# Reading the interface of a minibinder for an ArsR family regulator

The starting design is an 89-residue, mostly helical minibinder set against an ArsR family transcriptional regulator from a Candidatus Woesearchaeota archaeon. All structures and outcomes here come from computational prediction, and none is measured.

Target sequence: MLQTRRKEIMGILEKQEMTLKQLAEHFAITPKEISEDLKHISQTIKAGHKKLVQRWAVCNSCGFVFKERKRLSRPTKCPECRSEDISEQKFSIQ

Starting design: GNNSALNAKRDYIMYQRMGPRVRKVQRALFRLALRLAERGASLEEIERELLRAGREYRREERLSEEQAEEAVELAFRLIKLYLEPQVVQ

Folding the sequences together gives this model.
């Protein structure tokens, strides 16, 4: 049996954008566990017509956009100004 | 690649060539664009406000007309990319 949580995450992300933190809070698990679910979901939905998409993380202090970041985890520090005040990525399925 | 990936590379190269005052202004303009987008502003409204703010920053930071135009252009292109969801690979 496949995990029901991953199917529920897919259903949520088809209807709205969510951050790892928001999904983690909703399911009462860690952001790391959500990121692993998103990696699996990304591979699973490639067989269909849908894709996992994101809006990039942004440094709130200087405006740096993490557009070259490959990892799904929240960046902890801005490479330009070293601020830790980061708005994390928002995910959805389209 | 797609046009978004090519534009992102070009914008990064242009950003690296900018002087510190121009980069400071471009970042401030992008933060303004982000606030406007979060409040539901259209791209037309965002562009209009970036042009207005760019004229103010030109005065304050003593930029040339070309420098201010570059900062506005890059900030506007960046907010357009930001608002278009990107495929996770």
């Amino acid at each position: 049996m496949l995990q029901t949580r991953r199917k529920e995450i897919m259903g949520i992300l088809e209807k709205q954008e969510m951050t790892l933190k928001q999904l983690a809070e909703h399911f009462a698990i860690t952001p790391k566990e959500i990121s692993e679910d998103l990696k699996h979901i990304s591979q699973t939905i490639k067989a269909g017509h849908k894709k996992l998409v994101q809006r990039w993380a942004v440094c709130n202090s200087c405006g740096f956009v993490f557009k070259e970041r490959k990892r799904l985890s929240r960046p902890t520090k801005c490479p330009e100004c070293r601020s830790e005040d980061i708005s994390e990525q928002k995910f959805s399925i389209q | 690649g797609n046009n978004s990936a090519l534009n992102a590379k070009r914008d990064y190269i242009m950003y690296q060539r900018m002087g510190p005052r121009v980069r400071k202004v471009q970042r401030a303009l992008f933060r303004l664009a982000l606030r406007l987008a979060e409040r539901g502003a259209s791209l037309e409204e965002i562009e209009r406000e970036l042009l207005r703010a760019g004229r103010e920053y030109r005065r304050e930071e003593r930029l040339s007309e070309e420098q201010a135009e570059e900062a506005v252009e890059l900030a506007f292109r960046l907010i357009k990319l930001y608002l278009e969801p990107q495929v996770v690979q």

The binder's helix 2 lies along a cysteine-containing loop of the target, where binder Phe30 rests on target Gly63 and Val65, and binder Arg27 forms a salt bridge with target Glu80. Helix 4 meets target Arg55, Trp56, Val58 and Val65. The binder's tail runs beside a target strand, pairing backbones with Leu52 and Gln54.

Each step makes substitutions in the template, the best design so far, and is compared with it.

## 1. Phenylalanine 30 to leucine

Binder Phe30, in helix 2, lies against target Gly63 and Val65. In the presence of leucine, predicted binding appears diminished, and the template stays. The variant has no reliable placement, so its contacts cannot be read. A broad aromatic face may cover the exposed backbone at glycine better than leucine can.

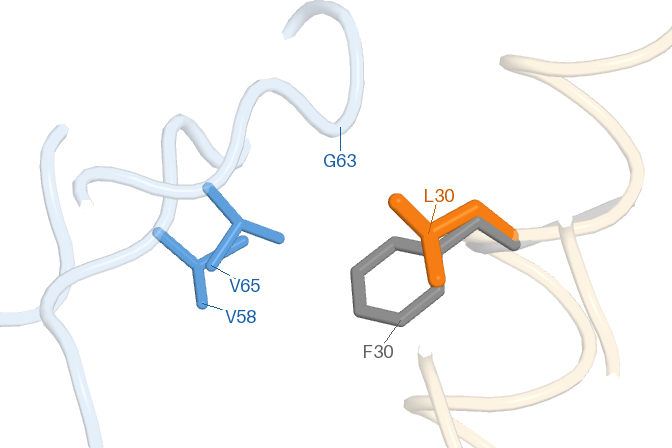
Phenylalanine 30 to leucine, overlaid on the earlier pose near target Val58, Gly63 and Val65, with the old side chain gray, the new one orange and target residues blue. Each close-up shows one of several predicted models, with close polar atoms joined by dashes; only those that persist from model to model count as bonds in the text.

## 2. Leucine 81 to valine and valine 88 to isoleucine

Binder Leu81, in helix 4, touches target Trp56, while Val88 in the tail pairs with the target's Leu52 backbone and contacts Val53, Gln54 and Phe91. Should the binder carry both substitutions, its predicted affinity will fall, so neither is kept.

Those contacts survive and Ile88 adds target Leu72, but binder Tyr82 and Pro85 lose target Arg55. Valine, a poor helix former, may disturb the end of helix 4, though either substitution could be responsible.

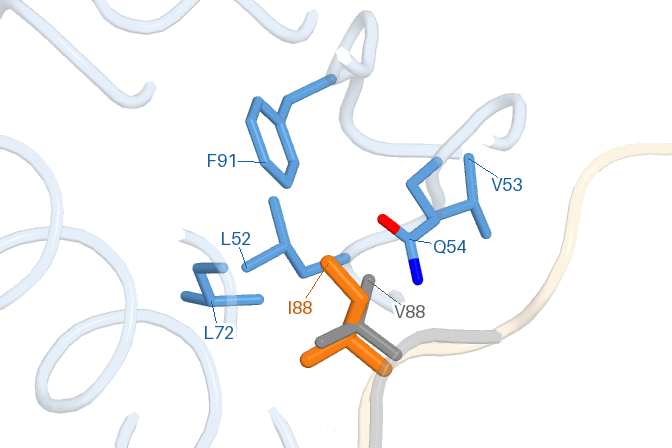
Valine 88 to isoleucine, with target Leu52, Val53, Gln54, Leu72 and Phe91.

## 3. Phenylalanine 30 to tryptophan

Binder Phe30 again starts on target Gly63 and Val65. When tryptophan is applied, contact with the target should persist about unchanged, and the template stays.

The binder shifts, with Trp30 covering target Val58 and Ser61 through Gly63 and hydrogen bonding to the backbone of Cys59 and Asn60. Helix 1 gains contacts, but binder Arg27 loses its salt bridge to target Glu80. Gains and losses plausibly cancel.

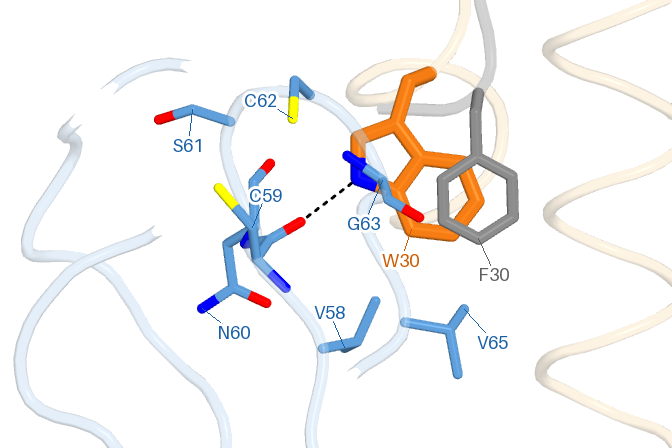
Phenylalanine 30 to tryptophan, with target Val58 through Gly63 and Val65.

## 4. Leucine 78 to arginine

Binder Leu78, in helix 4, rests on target Val65. In the arginine variant, predicted recognition of the target is greatly improved, and this design becomes the template.

Arg78 hydrogen bonds to the target's Cys62 backbone, lies against Gly63 and forms a salt bridge with Glu80. The pose moves: binder Tyr15 settles on target Cys62 and Glu80, and binder Gln26 bonds to the Cys62 backbone, while binder Arg27 releases Glu80 and Phe30 leaves target Val65. Arginine's long, positively charged side chain probably helps by engaging both the loop backbone and the acid, which leucine cannot do.

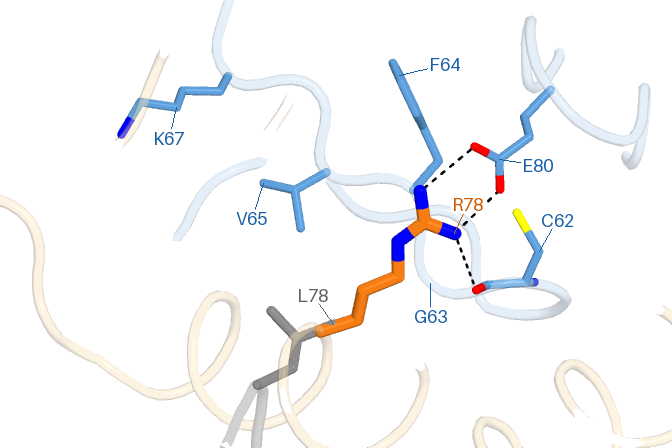
Leucine 78 to arginine, with target Cys62 through Val65, Lys67 and Glu80.

## 5. Proline 20 to alanine

Binder Pro20, in helix 2, has no lasting contact with the target. In the presence of alanine, predicted binding appears unaffected, and proline stays. Alanine makes no steady contact either, which probably explains the indifference.

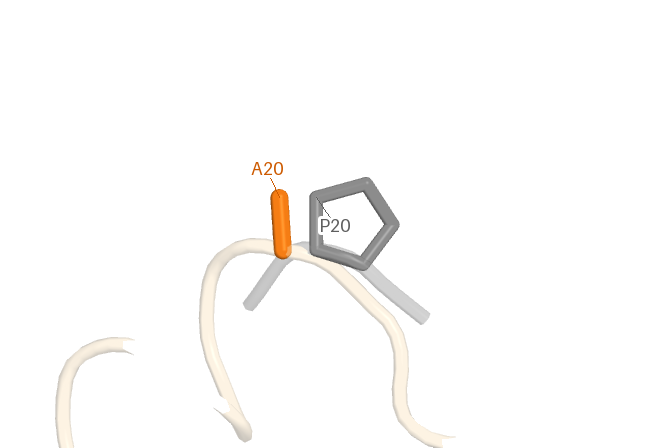
Proline 20 to alanine, with no target residue near enough to draw.

## 6. Leucine 34 to glutamate and arginine 78 to glutamate

Binder Leu34, in helix 2, now touches target Asn60, and Arg78 engages target Cys62, Gly63 and Glu80. Should the binder carry both glutamates, its predicted affinity will fall sharply, so the template stays.

In a shifted pose, Glu34 only grazes target Val58 and Glu78 pairs with target Lys67. Binder Tyr15 and Gln26 both lose target Cys62. Reversing the charge that faced target Glu80 is a likely cause, but the share due to Glu34 is unknown.

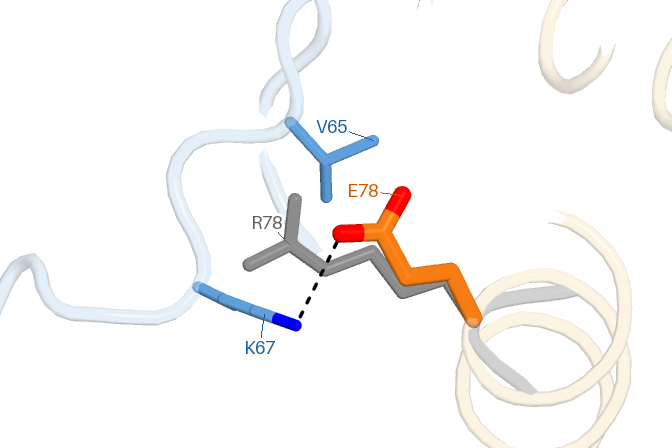
Arginine 78 to glutamate, with the old binder overlaid on the new pose near target Val65 and Lys67.

## 7. Glutamine 26 to histidine

Binder Gln26, in helix 2, hydrogen bonds to the target's Cys62 backbone. When histidine is applied, contact with the target should remain much the same, and glutamine stays. His26 preserves the bond and also leans on Cys62, suggesting that either polar side chain can do this job.

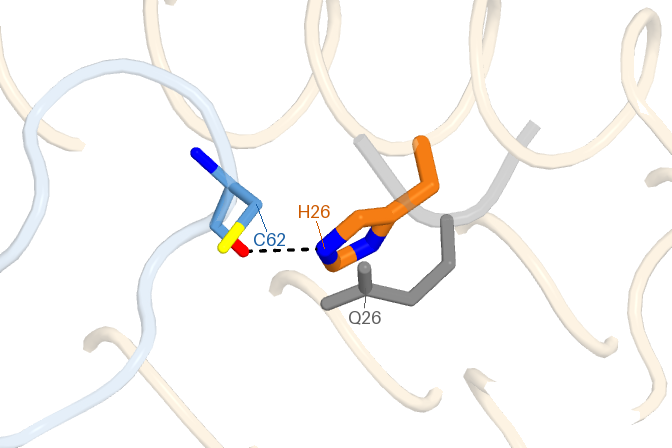
Glutamine 26 to histidine, beside target Cys62.

## 8. Leucine 34 to phenylalanine and leucine 81 to isoleucine

Binder Leu34 touches target Asn60, and Leu81 now sits on target Val65. In the double variant, predicted recognition is far poorer than in the template, and both leucines stay.

Phe34 merely brushes target Val58, Asn60 and Ser87, while Ile81 keeps Val65 and adds Lys67. The contacts do not explain so large a drop. A bulky ring may suit this polar patch poorly, or isoleucine's branching may strain helix 4.

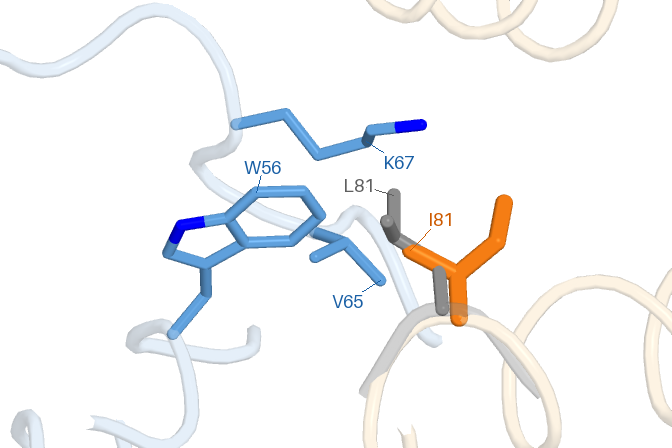
Leucine 81 to isoleucine, with target Trp56, Val65 and Lys67.

## 9. Phenylalanine 30 to tyrosine and arginine 78 to phenylalanine

Binder Phe30 covers target Val58, Asn60, Cys62 and Gly63, while Arg78 holds the target's Cys62 backbone and Glu80. In the presence of both substitutions, predicted binding appears greatly diminished, and neither is kept.

No dependable pose emerges. Phenylalanine cannot supply arginine's hydrogen bond or salt bridge, which could account for the decline, but tyrosine's effect cannot be separated out.

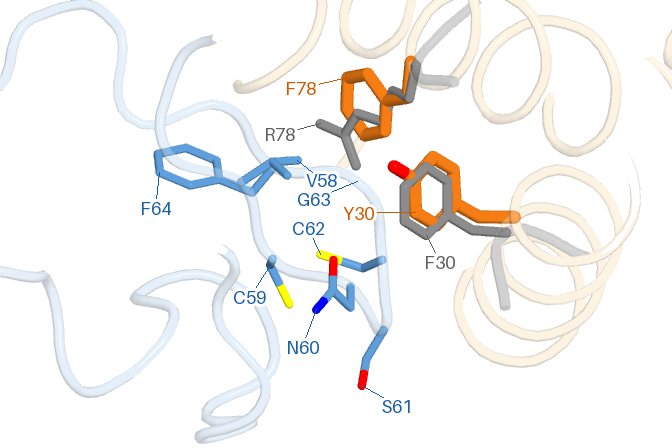
Phenylalanine 30 to tyrosine and arginine 78 to phenylalanine, with target Val58 through Phe64.

## 10. Glutamine 86 to asparagine

Binder Gln86, in the tail, pairs its backbone with target Gln54 and touches Trp56. Should the binder carry asparagine, its predicted affinity will hold steady, and the template stays. Asn86 keeps both interactions, probably because backbone pairing depends little on side-chain length.

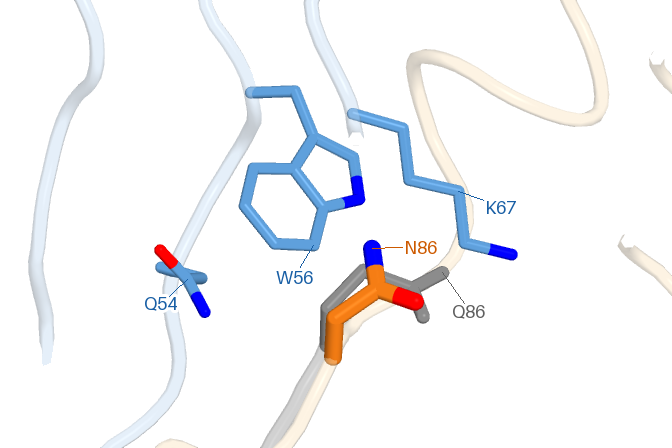
Glutamine 86 to asparagine, with target Gln54, Trp56 and Lys67.

## 11. Arginine 27 to histidine and leucine 34 to lysine

In helix 2, binder Arg27 lies against target Ser61 and Cys62, and Leu34 against target Asn60. When both substitutions are applied, contact with the target is predicted to strengthen, and the pair enters the template.

His27 keeps Ser61 and Cys62 and adds target Cys81. Lys34 hydrogen bonds to target Asn60 and Ser87, and binder Arg78 gains target Phe64. A flexible hydrogen-bond donor plausibly suits the polar patch, and a compact ring may fit well by the cysteines, but neither substitution is tested alone.

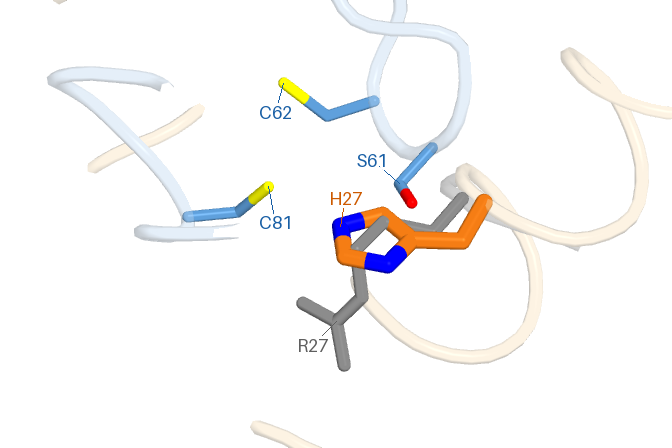
Arginine 27 to histidine, with target Ser61, Cys62 and Cys81.

## 12. Leucine 81 to glutamate

Binder Leu81 rests on target Val65. In the glutamate variant, predicted recognition is about equal to that of the template, and leucine stays.

Glu81 keeps Val65 and forms a salt bridge with target Lys67, while binder Arg78 loses target Phe64 and binder Pro85 loses target Val53. Those losses, or the cost of drawing charges out of water, may offset the new pairing.

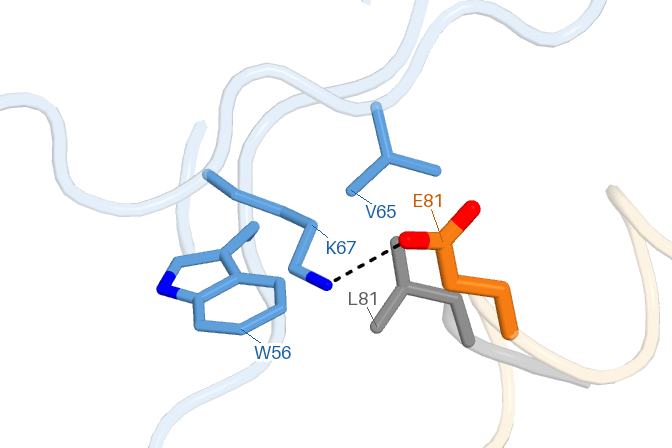
Leucine 81 to glutamate, with target Trp56, Val65 and Lys67.

## 13. Serine 4 to proline and leucine 6 to glutamate

In helix 1, binder Ser4 hydrogen bonds to target Lys67, while Leu6 has no regular partner on the target. In the presence of both substitutions, predicted binding appears unaffected, and the template stays. Pro4 only skims Lys67 and Glu6 makes no lasting contact, so the serine's bond seems to contribute little.

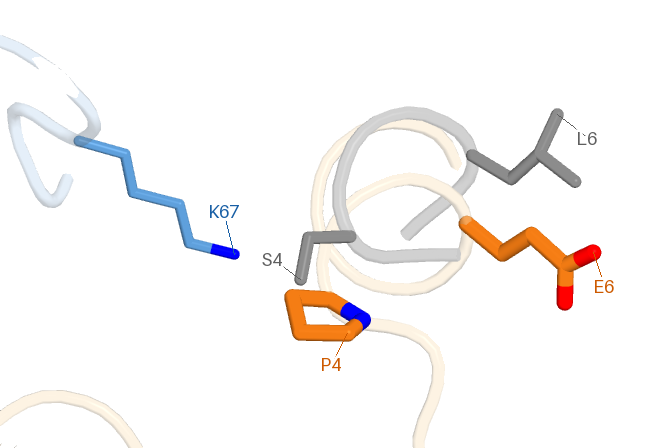
Serine 4 to proline and leucine 6 to glutamate, with target Lys67.

## 14. Asparagine 2 to histidine and serine 4 to proline

Binder Asn2, in the opening loop, has no steady target contact, and Ser4 bonds to target Lys67. Should the binder carry this pair, its predicted affinity will stay about level, and neither is adopted. His2 finds no partner and Pro4 again gives up the bond, which suggests that this end of the binder is peripheral.

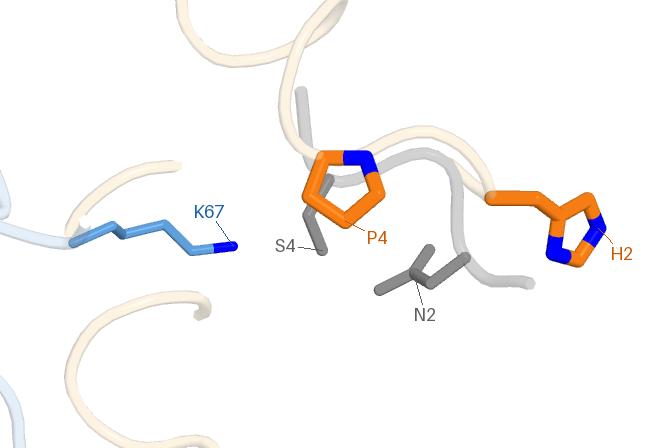
Asparagine 2 to histidine and serine 4 to proline, with target Lys67.

## 15. Leucine 81 to tryptophan and glutamine 86 to histidine

Binder Leu81 touches target Val65, and Gln86 meets target Gln54 and Trp56. When both substitutions are applied, contact with the target is expected to weaken, so the template stays.

Trp81 reaches target Lys67 as well as Val65, and His86 retains glutamine's interactions. The contacts offer no clear explanation. Tryptophan may be too bulky here, although histidine could also contribute.

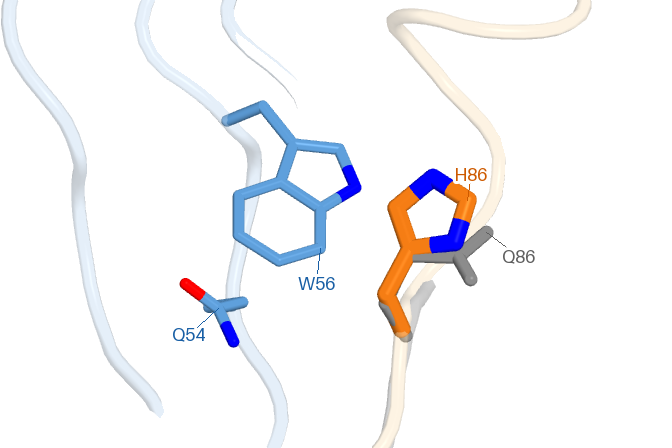
Glutamine 86 to histidine, with target Gln54 and Trp56.

## 16. Leucine 83 to alanine

Binder Leu83, in helix 4, only grazes target Arg55. In the alanine variant, predicted recognition roughly matches the template, which is retained. Ala83 grazes Arg55 too, so the larger side chain apparently adds little.

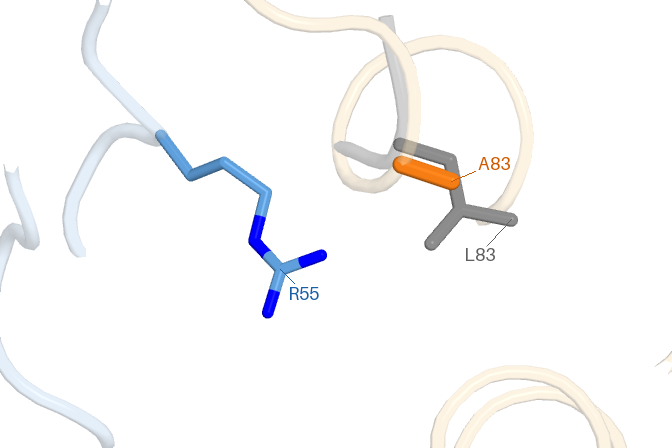
Leucine 83 to alanine, beside target Arg55.

## 17. Serine 4 to aspartate

Binder Ser4 hydrogen bonds to target Lys67. In the presence of aspartate, predicted binding appears unaffected, and serine stays. Asp4 forms a salt bridge with Lys67. Since removing the bond and adding a charge both make little difference, this contact is probably too exposed to water to matter much.

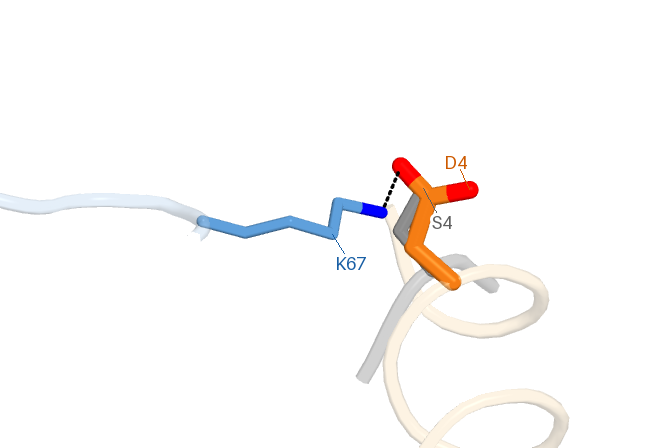
Serine 4 to aspartate, beside target Lys67.

## 18. Valine 87 to tyrosine

Binder Val87, in the tail, lies against target Lys51. Should the binder carry tyrosine, its predicted affinity will hold steady, and valine stays. Tyr87 keeps Lys51 and adds target Val53, but binder Pro85 and Val88 both lose Val53. The ring seems to redistribute packing without improving it.

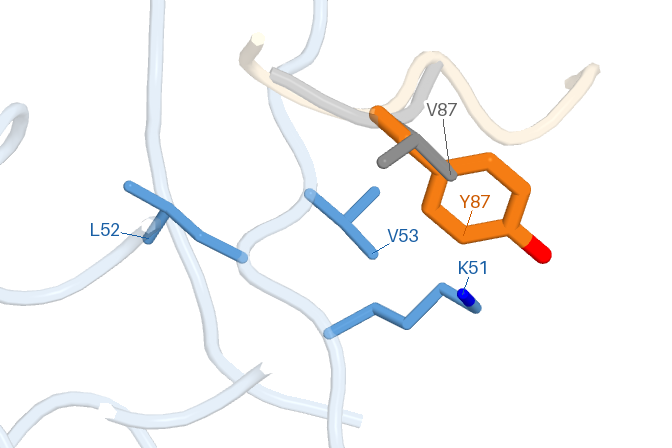
Valine 87 to tyrosine, with target Lys51, Leu52 and Val53.

## 19. Tyrosine 15 to leucine

Binder Tyr15, in helix 1, spans target Cys62 and Glu80. When leucine is applied, contact with the target is predicted to weaken, and tyrosine stays.

Leu15 touches only Glu80. Binder Tyr12 loses that residue and binder His27 loses target Ser61, though His27 gains a hydrogen bond to Glu80. Tyrosine's longer, flat side chain probably bridges the target's loop and Glu80 in a way leucine cannot.

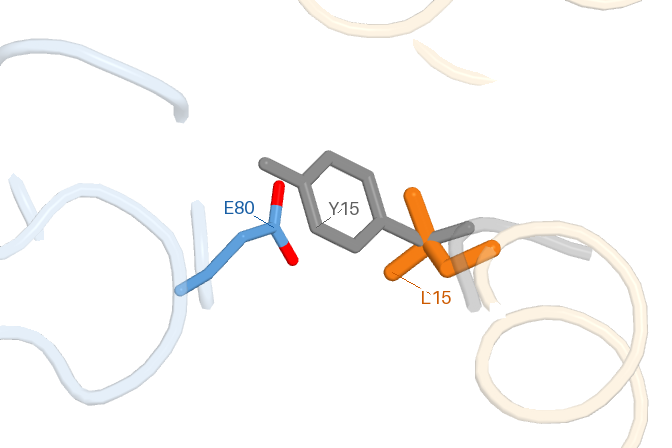
Tyrosine 15 to leucine, with the old binder overlaid on the new pose near target Glu80.

## The final design

The best design comes from step 11 and carries leucine 78 to arginine, arginine 27 to histidine and leucine 34 to lysine. It is predicted to bind far better than the start, with a confidently modelled interface.

Final design: GNNSALNAKRDYIMYQRMGPRVRKVQHALFRLAKRLAERGASLEEIERELLRAGREYRREERLSEEQAEEAVELAFRRIKLYLEPQVVQ

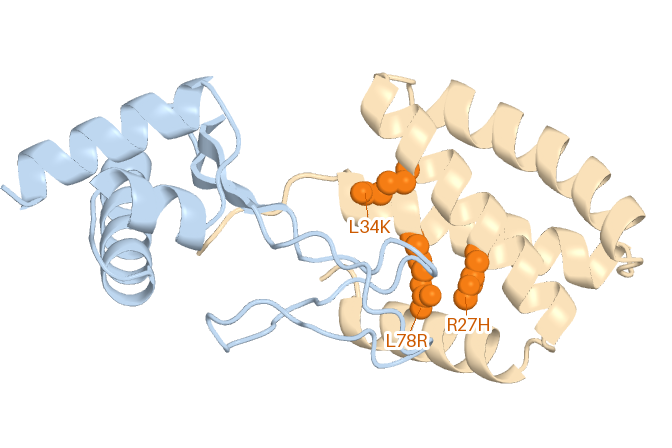
The final complex, with the target pale blue, the binder pale orange and side chains that differ from the start as orange spheres.

## What this target wants from a binder

The predictions favor a binder that surrounds the target's Asn60 to Phe64 loop and nearby Glu80. The clearest preference is for arginine at binder position 78, where it reaches both the Cys62 backbone and Glu80. Aromatic side chains are favored over leucine at binder positions 15 and 30, and glutamine or histidine can supply the hydrogen bond from position 26. Binder His27 and Lys34 are favored as a pair, with the ring by the target's cysteines and the amine by its Asn60 and Ser87.

The binder's tail keeps its backbone pairing with target Leu52 and Gln54 through the side-chain changes tried there. Binder positions 2, 4, 6, 20, 83 and 87 tolerate their substitutions, and added salt bridges to target Lys67 bring no predicted gain.

The predictions argue against glutamate or phenylalanine at binder positions 34 and 78, and against valine, isoleucine or tryptophan at position 81, where leucine or glutamate serves. Each of those warnings comes from a paired substitution, so they are less certain than the preferences for Arg78, Tyr15 and an aromatic ring at position 30.